Side-chain recognition between a minibinder and a YdhG-like domain-containing protein

The target is a YdhG-like domain-containing protein.

Target sequence: MSSTKTGFSDEERAAMQQRAEELRSTKGLKGAARLAKELESCVEAIDALEGTDQQVASALHRIVTEVAPDLAPKTWYGFPSYARGGNVVVFYQPASKFDTRYGTVGFQQDAALDDGPMWATSFAVVDVTDDVERRLRELVAKAAGTA

Starting binder sequence: QSRKEEFIESIFDEMEDFSPLFNNPEAKFIFDEFFEKLVDAEDGDFDDDEFDDKQDELEKIAKKLEKLRR

Backbone model:
């Protein structure tokens, strides 16, 4: 136990509030209207980032649009995220959100990254080089099942 | 309304019990189920006669998180 016995940190409470608001803002929206609202929220989340976080989030957004267009943009606990049928497949967790040394490109259980009995699902990113972009395109295509 | 506030309080109590799991990616998907119950309760007519059934739903969500806690 940490010195706070409440269970949730201030950052975690903010993420919980963002998640509830994400669900409130799309409740009752269907089809194209829901997708448009979720895309708007995703772009707003990316635009609010700075520096390397914005560069990585922007690159991921472009990559998904190009190699995995069936994944729909949204936010998920405030993270730029890309989902199939509402289930997040890949997301970007900004370094600035938790004041960490790196941002994270993460893949969830619906991502088709299986490689025998073990595979990576989370990647630290500190720069968007040509090699990083190439690697992310390969990962996203595989995760979405388009590879 | 009288049982609605009690149900919403139960949602937060259940989530707090599992707070150490919040940053586990699998757990985040399960926490989404609590937020869906919260938003539904806030937005719609809450039928007090359904209270026990709704509490049972929360218990099912908590069991999913309990499997991750080991």
């Amino acid at each position: 136990m940490s010195s706070t016995k409440t269970g949730f940190s201030d950052e975690e409470r903010a993420a919980m509030q963002q998640r509830a608001e994400e669900l409130r803002s799309t409740k009752g929206l269907k089809g194209a209207a829901r997708l448009a609202k979720e895309l708007e929220s995703c772009v707003e989340a990316i635009d609010a980032l700075e520096g390397t976080d914005q560069q990585v989030a922007s690159a991921l957004h472009r990559i998904v649009t190009e190699v995995a267009p069936d994944l729909a943009p949204k936010t998920w606990y405030g993270f730029p995220s890309y989902a199939r049928g509402g289930n997040v497949v890949v997301f970007y967790q900004p370094a600035s959100k938790f004041d960490t040394r790196y941002g994270t490109v993460g893949f969830q259980q619906d991502a088709a990254l299986d490689d025998g009995p073990m595979w990576a699902t989370s990647f630290a990113v500190v720069d968007v080089t040509d090699d990083v972009e190439r690697r992310l395109r390969e990962l996203v295509a595989k995760a979405a099942g388009t590879a | 309304q009288s049982r609605k506030e009690e149900f919403i309080e139960s949602i937060f109590d259940e989530m707090e019990d599992f707070s150490p799991l919040f940053n586990n990616p699998e757990a985040k998907f399960i926490f989404d189920e609590f937020f869906e119950k919260l938003v539904d309760a806030e937005d719609g007519d809450f039928d007090d006669d359904e209270f026990d059934d709704k509490q049972d739903e929360l218990e099912k969500i908590a069991k999913k998180l309990e499997k991750l806690r080991r």

All structures here are generated by a model, and the effects on binding are predicted from those interfaces, not measured.

Predicted binding after Asp32Phe + Glu42Met is far worse than that of the starting design, the initial running best. In the binder's second helix, Asp32 forms a salt bridge with target Arg19 and hydrogen bonds with target Trp76 and Tyr77, while Glu42 pairs with target Arg24. The mutant cannot be placed reliably on the target. Neither hydrophobic replacement can keep those polar interactions, but the blame cannot be divided between them.

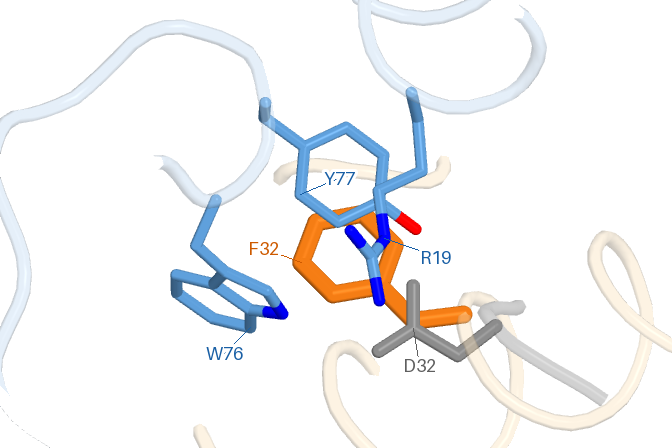
Asp32Phe, overlaid on the earlier design's pose near target Arg19, Trp76 and Tyr77, with the old side chain gray, the new one orange and target residues blue. Each close-up shows one of several predicted models, with close polar atoms joined by dashes; a bond that most other predictions lack is treated as absent in the text.

Evaluated next is Phe22Met, which is predicted to hurt binding greatly. Phe22, in the binder's first helix, nestles among target Phe8, Glu12, Ala15, Met16 and Tyr77. With methionine, the model finds no dependable binding arrangement. Hydrophobicity alone seems insufficient: a flexible chain probably cannot replace a broad, rigid ring among these partly aromatic neighbours.

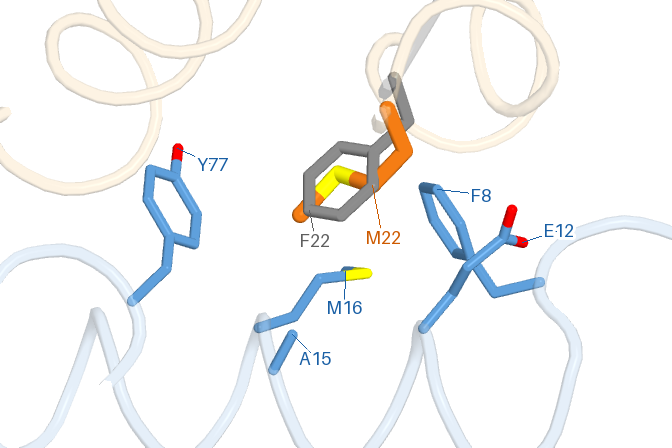
Phe22Met with target Phe8, Glu12, Ala15, Met16 and Tyr77.

Versus the running best, the Phe31Val mutant is predicted to be much the weaker binder. Phe31, in the binder's second helix, only grazes target Phe8 and Tyr77, yet valine leaves the complex poorly defined. Such light contact does not explain the loss. The ring may also support the binder's own fold, which a smaller, branched residue less suited to helices could unsettle.

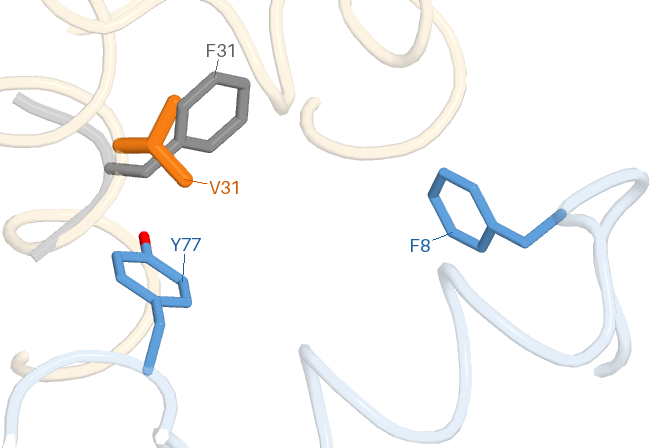
Phe31Val with target Phe8 and Tyr77.

Were the binder to take on Asp40Glu, the expected result would be essentially no change in binding. Asp40, in the second helix, forms a salt bridge with target Lys27. The longer glutamate keeps the charge but finds no lasting partner, and binder Val39 also loses touch with that lysine. This particular bridge appears dispensable, as exposed ion pairs often are, and the running best is unchanged.

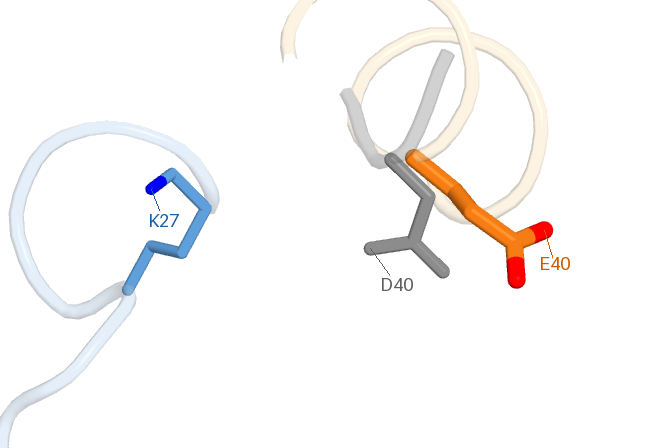
Asp40Glu with target Lys27.

With Asp32Ser, predicted binding comes out stronger than for the running best. Serine trades the salt bridge with target Arg19 for a hydrogen bond, rests against target Trp76 instead of hydrogen bonding to it, and makes a backbone hydrogen bond with target Tyr77. Elsewhere, binder Phe31 settles against target Phe8, and binder Val39 and Asp43 gain a backbone hydrogen bond and a salt bridge, respectively, with target Lys27, although binder Lys28 leaves target Trp76. A smaller polar group may let the helix seat better along its length. Asp32Ser is carried forward.

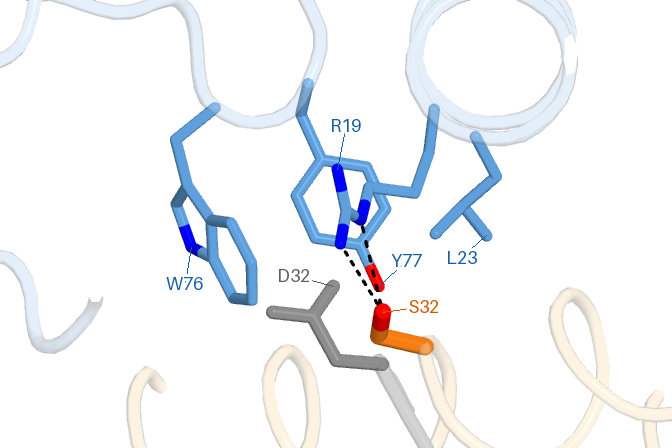
Asp32Ser with target Arg19, Leu23, Trp76 and Tyr77.

Modelled binding after Ser32Asp + Asp53Glu is worse than that of the running best. The restored aspartate regains its salt bridge with target Arg19 and its hydrogen bonds with target Trp76 and Tyr77, and binder Lys28 returns to the tryptophan. Position 53, in the binder's third helix, stays clear of the target with either acid. Given the preceding mutant, the reversal at 32 is the likelier cause, a reminder that a salt bridge need not outperform a neutral hydrogen bond.

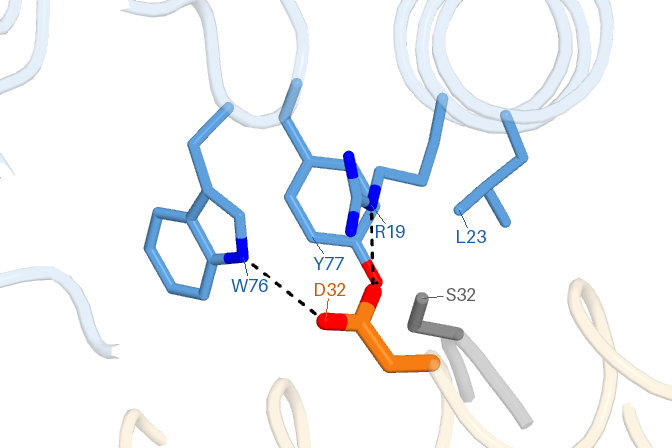
Ser32Asp with target Arg19, Leu23, Trp76 and Tyr77.

The pair Glu16Ser + Ser32Tyr is computed to hurt binding severely. Glu16, in the binder's first helix, lies against target Phe8 and pairs with target Arg13, while Ser32 sits among target Arg19, Trp76 and Tyr77. No trustworthy complex emerges for the mutant. Tyrosine keeps a hydroxyl but may be too bulky for the serine's site, and shortening Glu16 removes a charge, so either swap could be responsible.

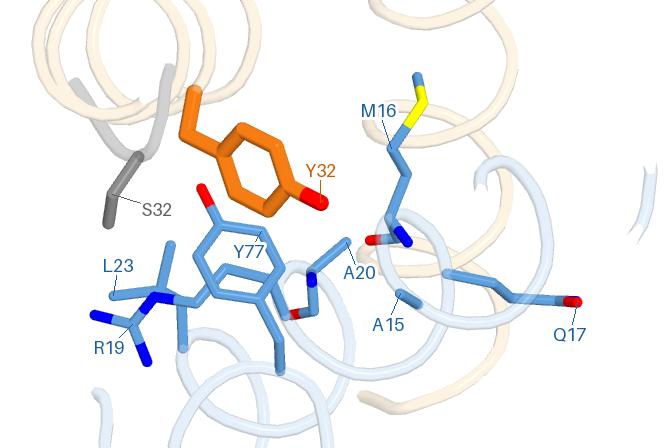
Ser32Tyr, overlaid on the earlier design's pose near target Met16, Arg19, Ala20, Leu23 and Tyr77.

Against the running best, the Asn23Gly + Asn24Ser mutant is predicted to be about an equally good binder. Both positions lie in the loop between the binder's first two helices. Glycine gives up the hydrogen bond from Asn23 to target Glu12, and position 24 has no persistent partner before or after. Binder Val39 also slips away from target Lys27. The loop's neutral hydrogen bond apparently contributes little, and neither swap is kept.

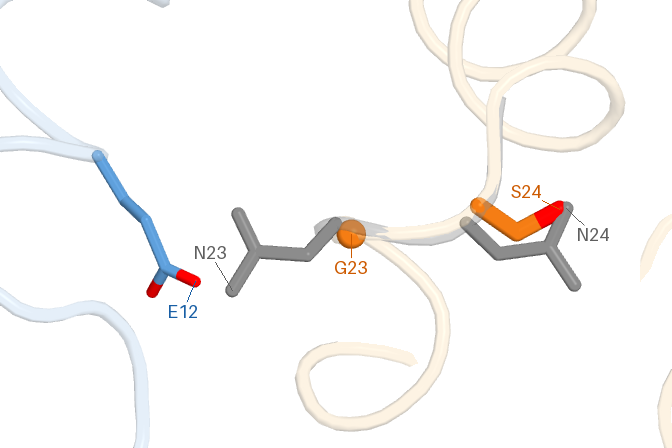
Asn23Gly + Asn24Ser with target Glu12.

If the binder took on Ser19Asp, the predicted result would be a large loss of binding. Ser19, in the first helix, fits against Gly7 and Phe8 of a target loop. With aspartate, the binder's position becomes uncertain. A larger, charged group is probably hard to accommodate so near a backbone and an aromatic ring, and nearby target Glu12 could repel it.

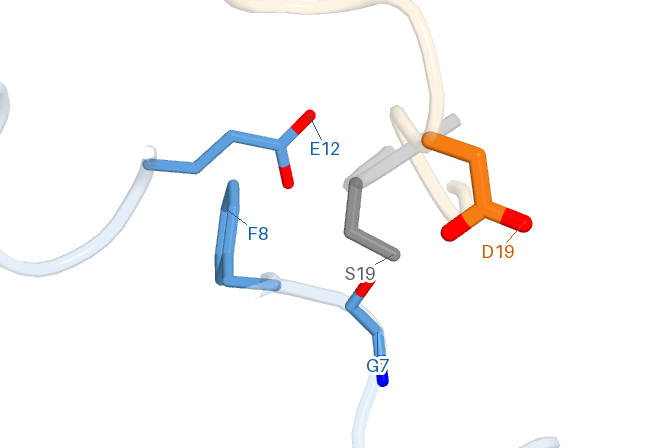
Ser19Asp, overlaid on the earlier design's pose near target Gly7, Phe8 and Glu12.

With Phe31Met, computed binding comes out far weaker than for the running best. Binder Phe31 rests on target Phe8 in this background, whereas methionine merely brushes target Tyr77. The hydrogen bond between binder Asn23 and target Glu12 also disappears. Since valine fares badly too, the position seems to need the ring's size and flat shape, whether for meeting the target or for bracing the binder.

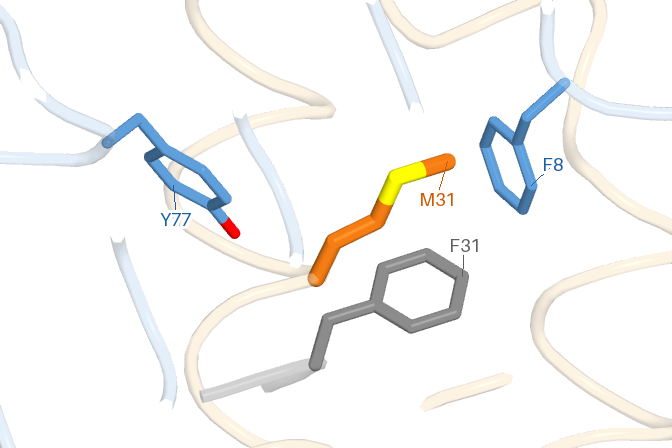
Phe31Met with target Phe8 and Tyr77.

Binding after Glu42Pro + Asp43Gly is predicted to be much worse than that of the running best. These acids, at the end of the binder's second helix, form salt bridges with target Arg24 and Lys27, respectively. The mutant has no well-defined place on the target. Both charges are gone, and proline and glycine tend to destabilize helices, so lost attraction cannot be separated from a disturbed backbone.

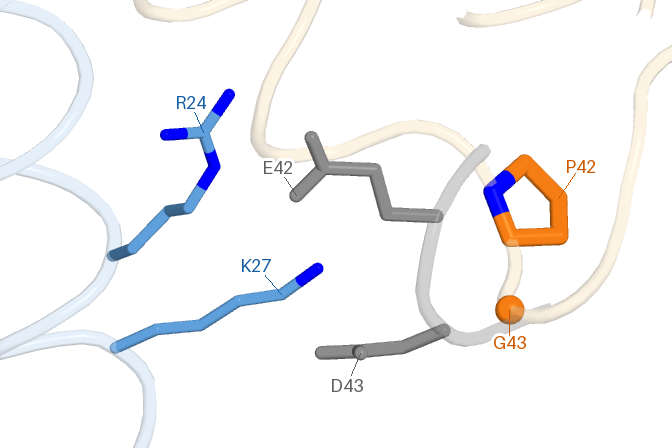
Glu42Pro + Asp43Gly with target Arg24 and Lys27.

The swap Glu36Trp, on evaluation, sharply hurts predicted binding. Glu36, in the binder's second helix, leans against target Leu23. Tryptophan might seem a natural partner for leucine, but the model cannot settle on a complex. The indole may be too large for a space that suits glutamate's slender chain, and the swap also removes an acid near a basic stretch of the target.

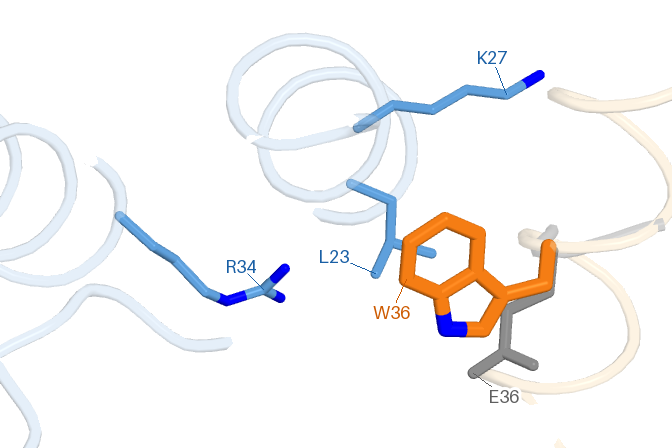
Glu36Trp with target Leu23, Lys27 and Arg34.

Compared with the running best, the Asn23Arg + Phe35Tyr mutant is expected to be a far weaker binder. Binder Asn23 hydrogen bonds to target Glu12, and Phe35, in the second helix, lies against target Met16 and Arg19. Arginine could in principle pair with the glutamate, but the mutant yields no reliable structure with the target, and this comparison alone cannot say which swap is at fault.

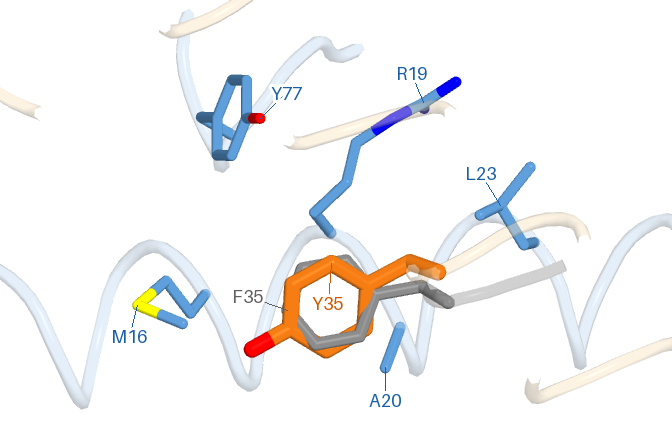
Phe35Tyr with target Met16, Arg19, Ala20, Leu23 and Tyr77.

Were the binder to take on Phe35Tyr alone, the modelled result would be a heavy loss of binding. The ring's fit against target Met16 and Arg19 again gives way to an uncertain complex. Tyrosine adds only a hydroxyl, which probably lacks room or is buried without a partner. This swap suffices to account for the preceding result, leaving the effect of arginine at binder position 23 unknown.

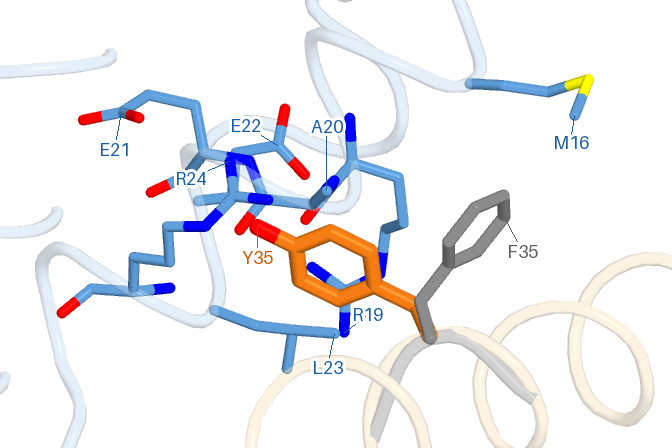
Phe35Tyr, overlaid on the earlier design's pose near target Met16, Arg19, Ala20, Leu23 and Arg24.

With Ser32Ala, predicted binding comes out much weaker than for the running best. Alanine lacks the hydroxyl through which binder Ser32 hydrogen bonds to target Arg19, and no convincing bound arrangement remains. Smallness alone therefore seems not to be serine's advantage. Serine and aspartate, the residues that support a well-defined complex here, both offer the arginine an oxygen on a short side chain.

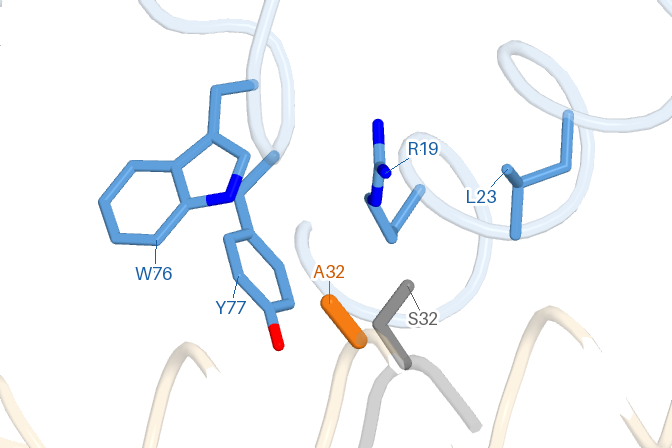
Ser32Ala with target Arg19, Leu23, Trp76 and Tyr77.

Predicted binding after Pro25Tyr is better than that of the running best. Pro25, at the start of the binder's second helix, only skims target Gln108. Tyrosine reaches Phe91 on a target strand and lies against it. The gain plausibly comes from covering aromatic surface that the compact proline cannot reach. Pro25Tyr joins Asp32Ser in the running best.

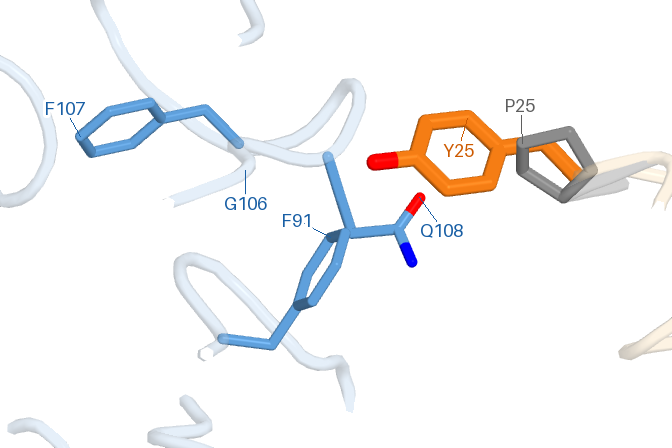
Pro25Tyr with target Phe91, Gly106, Phe107 and Gln108.

The combination Asn23Lys + Phe29Ala is computed to help binding. In the binder's loop, lysine turns the hydrogen bond with target Glu12 into a salt bridge. In the second helix, alanine keeps only faint contact with target Trp76 and Gln108, which Phe29 pressed against. Binder Tyr25 now lies against target Gln93, hydrogen bonds to it and gains a backbone hydrogen bond with target Gln108. Meanwhile, binder Phe22 loses target Ala15, and binder Asp40 loses its bridge to target Lys27. The new charge pair may help, as may extra room for Tyr25, but neither swap is tested alone. Both are carried forward.

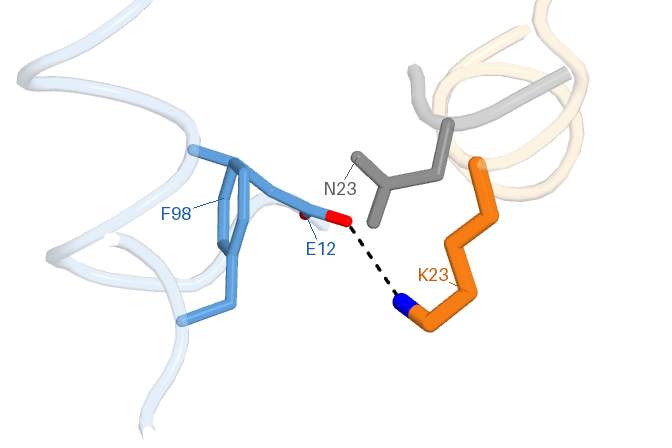
Asn23Lys with target Glu12 and Phe98.

Versus the running best, the Lys28Met + Arg69Leu mutant is predicted to be much the weaker binder. Lys28, in the binder's second helix, lies along target Trp76, Tyr77 and Phe79 and makes a backbone hydrogen bond with the tyrosine. Arg69, in the third helix, has no regular target partner. The mutant's placement is unreliable. Losing a positive charge beside aromatic rings is a plausible cause, although an effect of Arg69Leu on the binder's fold cannot be excluded.

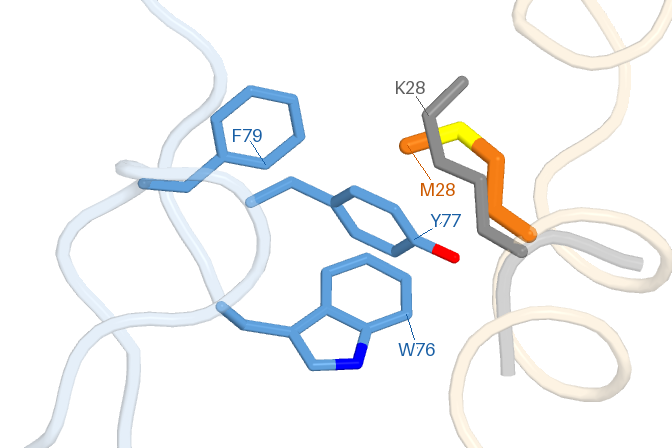
Lys28Met with target Trp76, Tyr77 and Phe79.

The best design overall carries Asn23Lys + Pro25Tyr + Phe29Ala + Asp32Ser. It is predicted to bind far better than the starting design, through a confidently modelled interface.

Final binder sequence: QSRKEEFIESIFDEMEDFSPLFKNYEAKAIFSEFFEKLVDAEDGDFDDDEFDDKQDELEKIAKKLEKLRR

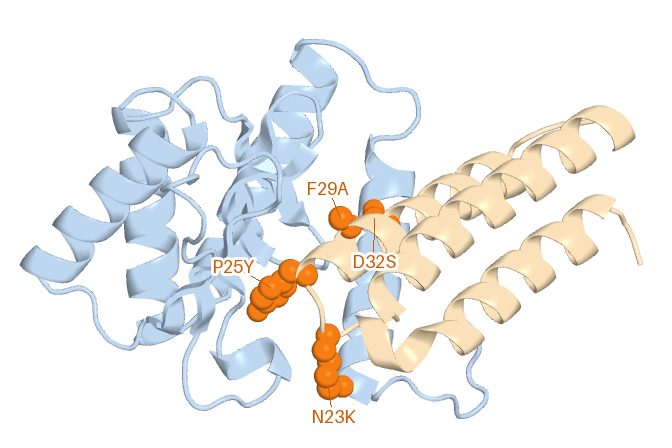
The whole final complex, with the target pale blue, the binder pale orange and the side chains that differ from the start as orange spheres.

For this target, the predictions favor phenylalanines at binder positions 22, 31 and 35, covering the surface formed by target Phe8, Met16, Arg19 and Tyr77. They favor a small, neutral residue at binder position 19 against target Gly7 and Phe8, a short hydrogen-bonding side chain at 32 for target Arg19, with serine preferred to aspartate, and tyrosine at 25 to reach target Phe91 and Gln93. Lysine at binder position 23, facing target Glu12, is favored together with alanine at 29. On evidence from paired swaps only, it is also prudent to keep binder Lys28 beside target Trp76, Tyr77 and Phe79, and binder Glu42 and Asp43 opposite target Arg24 and Lys27.

The predictions tolerate losing the contacts of binder Asp40 or Asn23. They disfavor methionine at binder position 22, methionine or valine at 31, an added hydroxyl at 35, aspartate at 19, tryptophan at 36, and alanine or, less certainly, an aromatic ring at 32.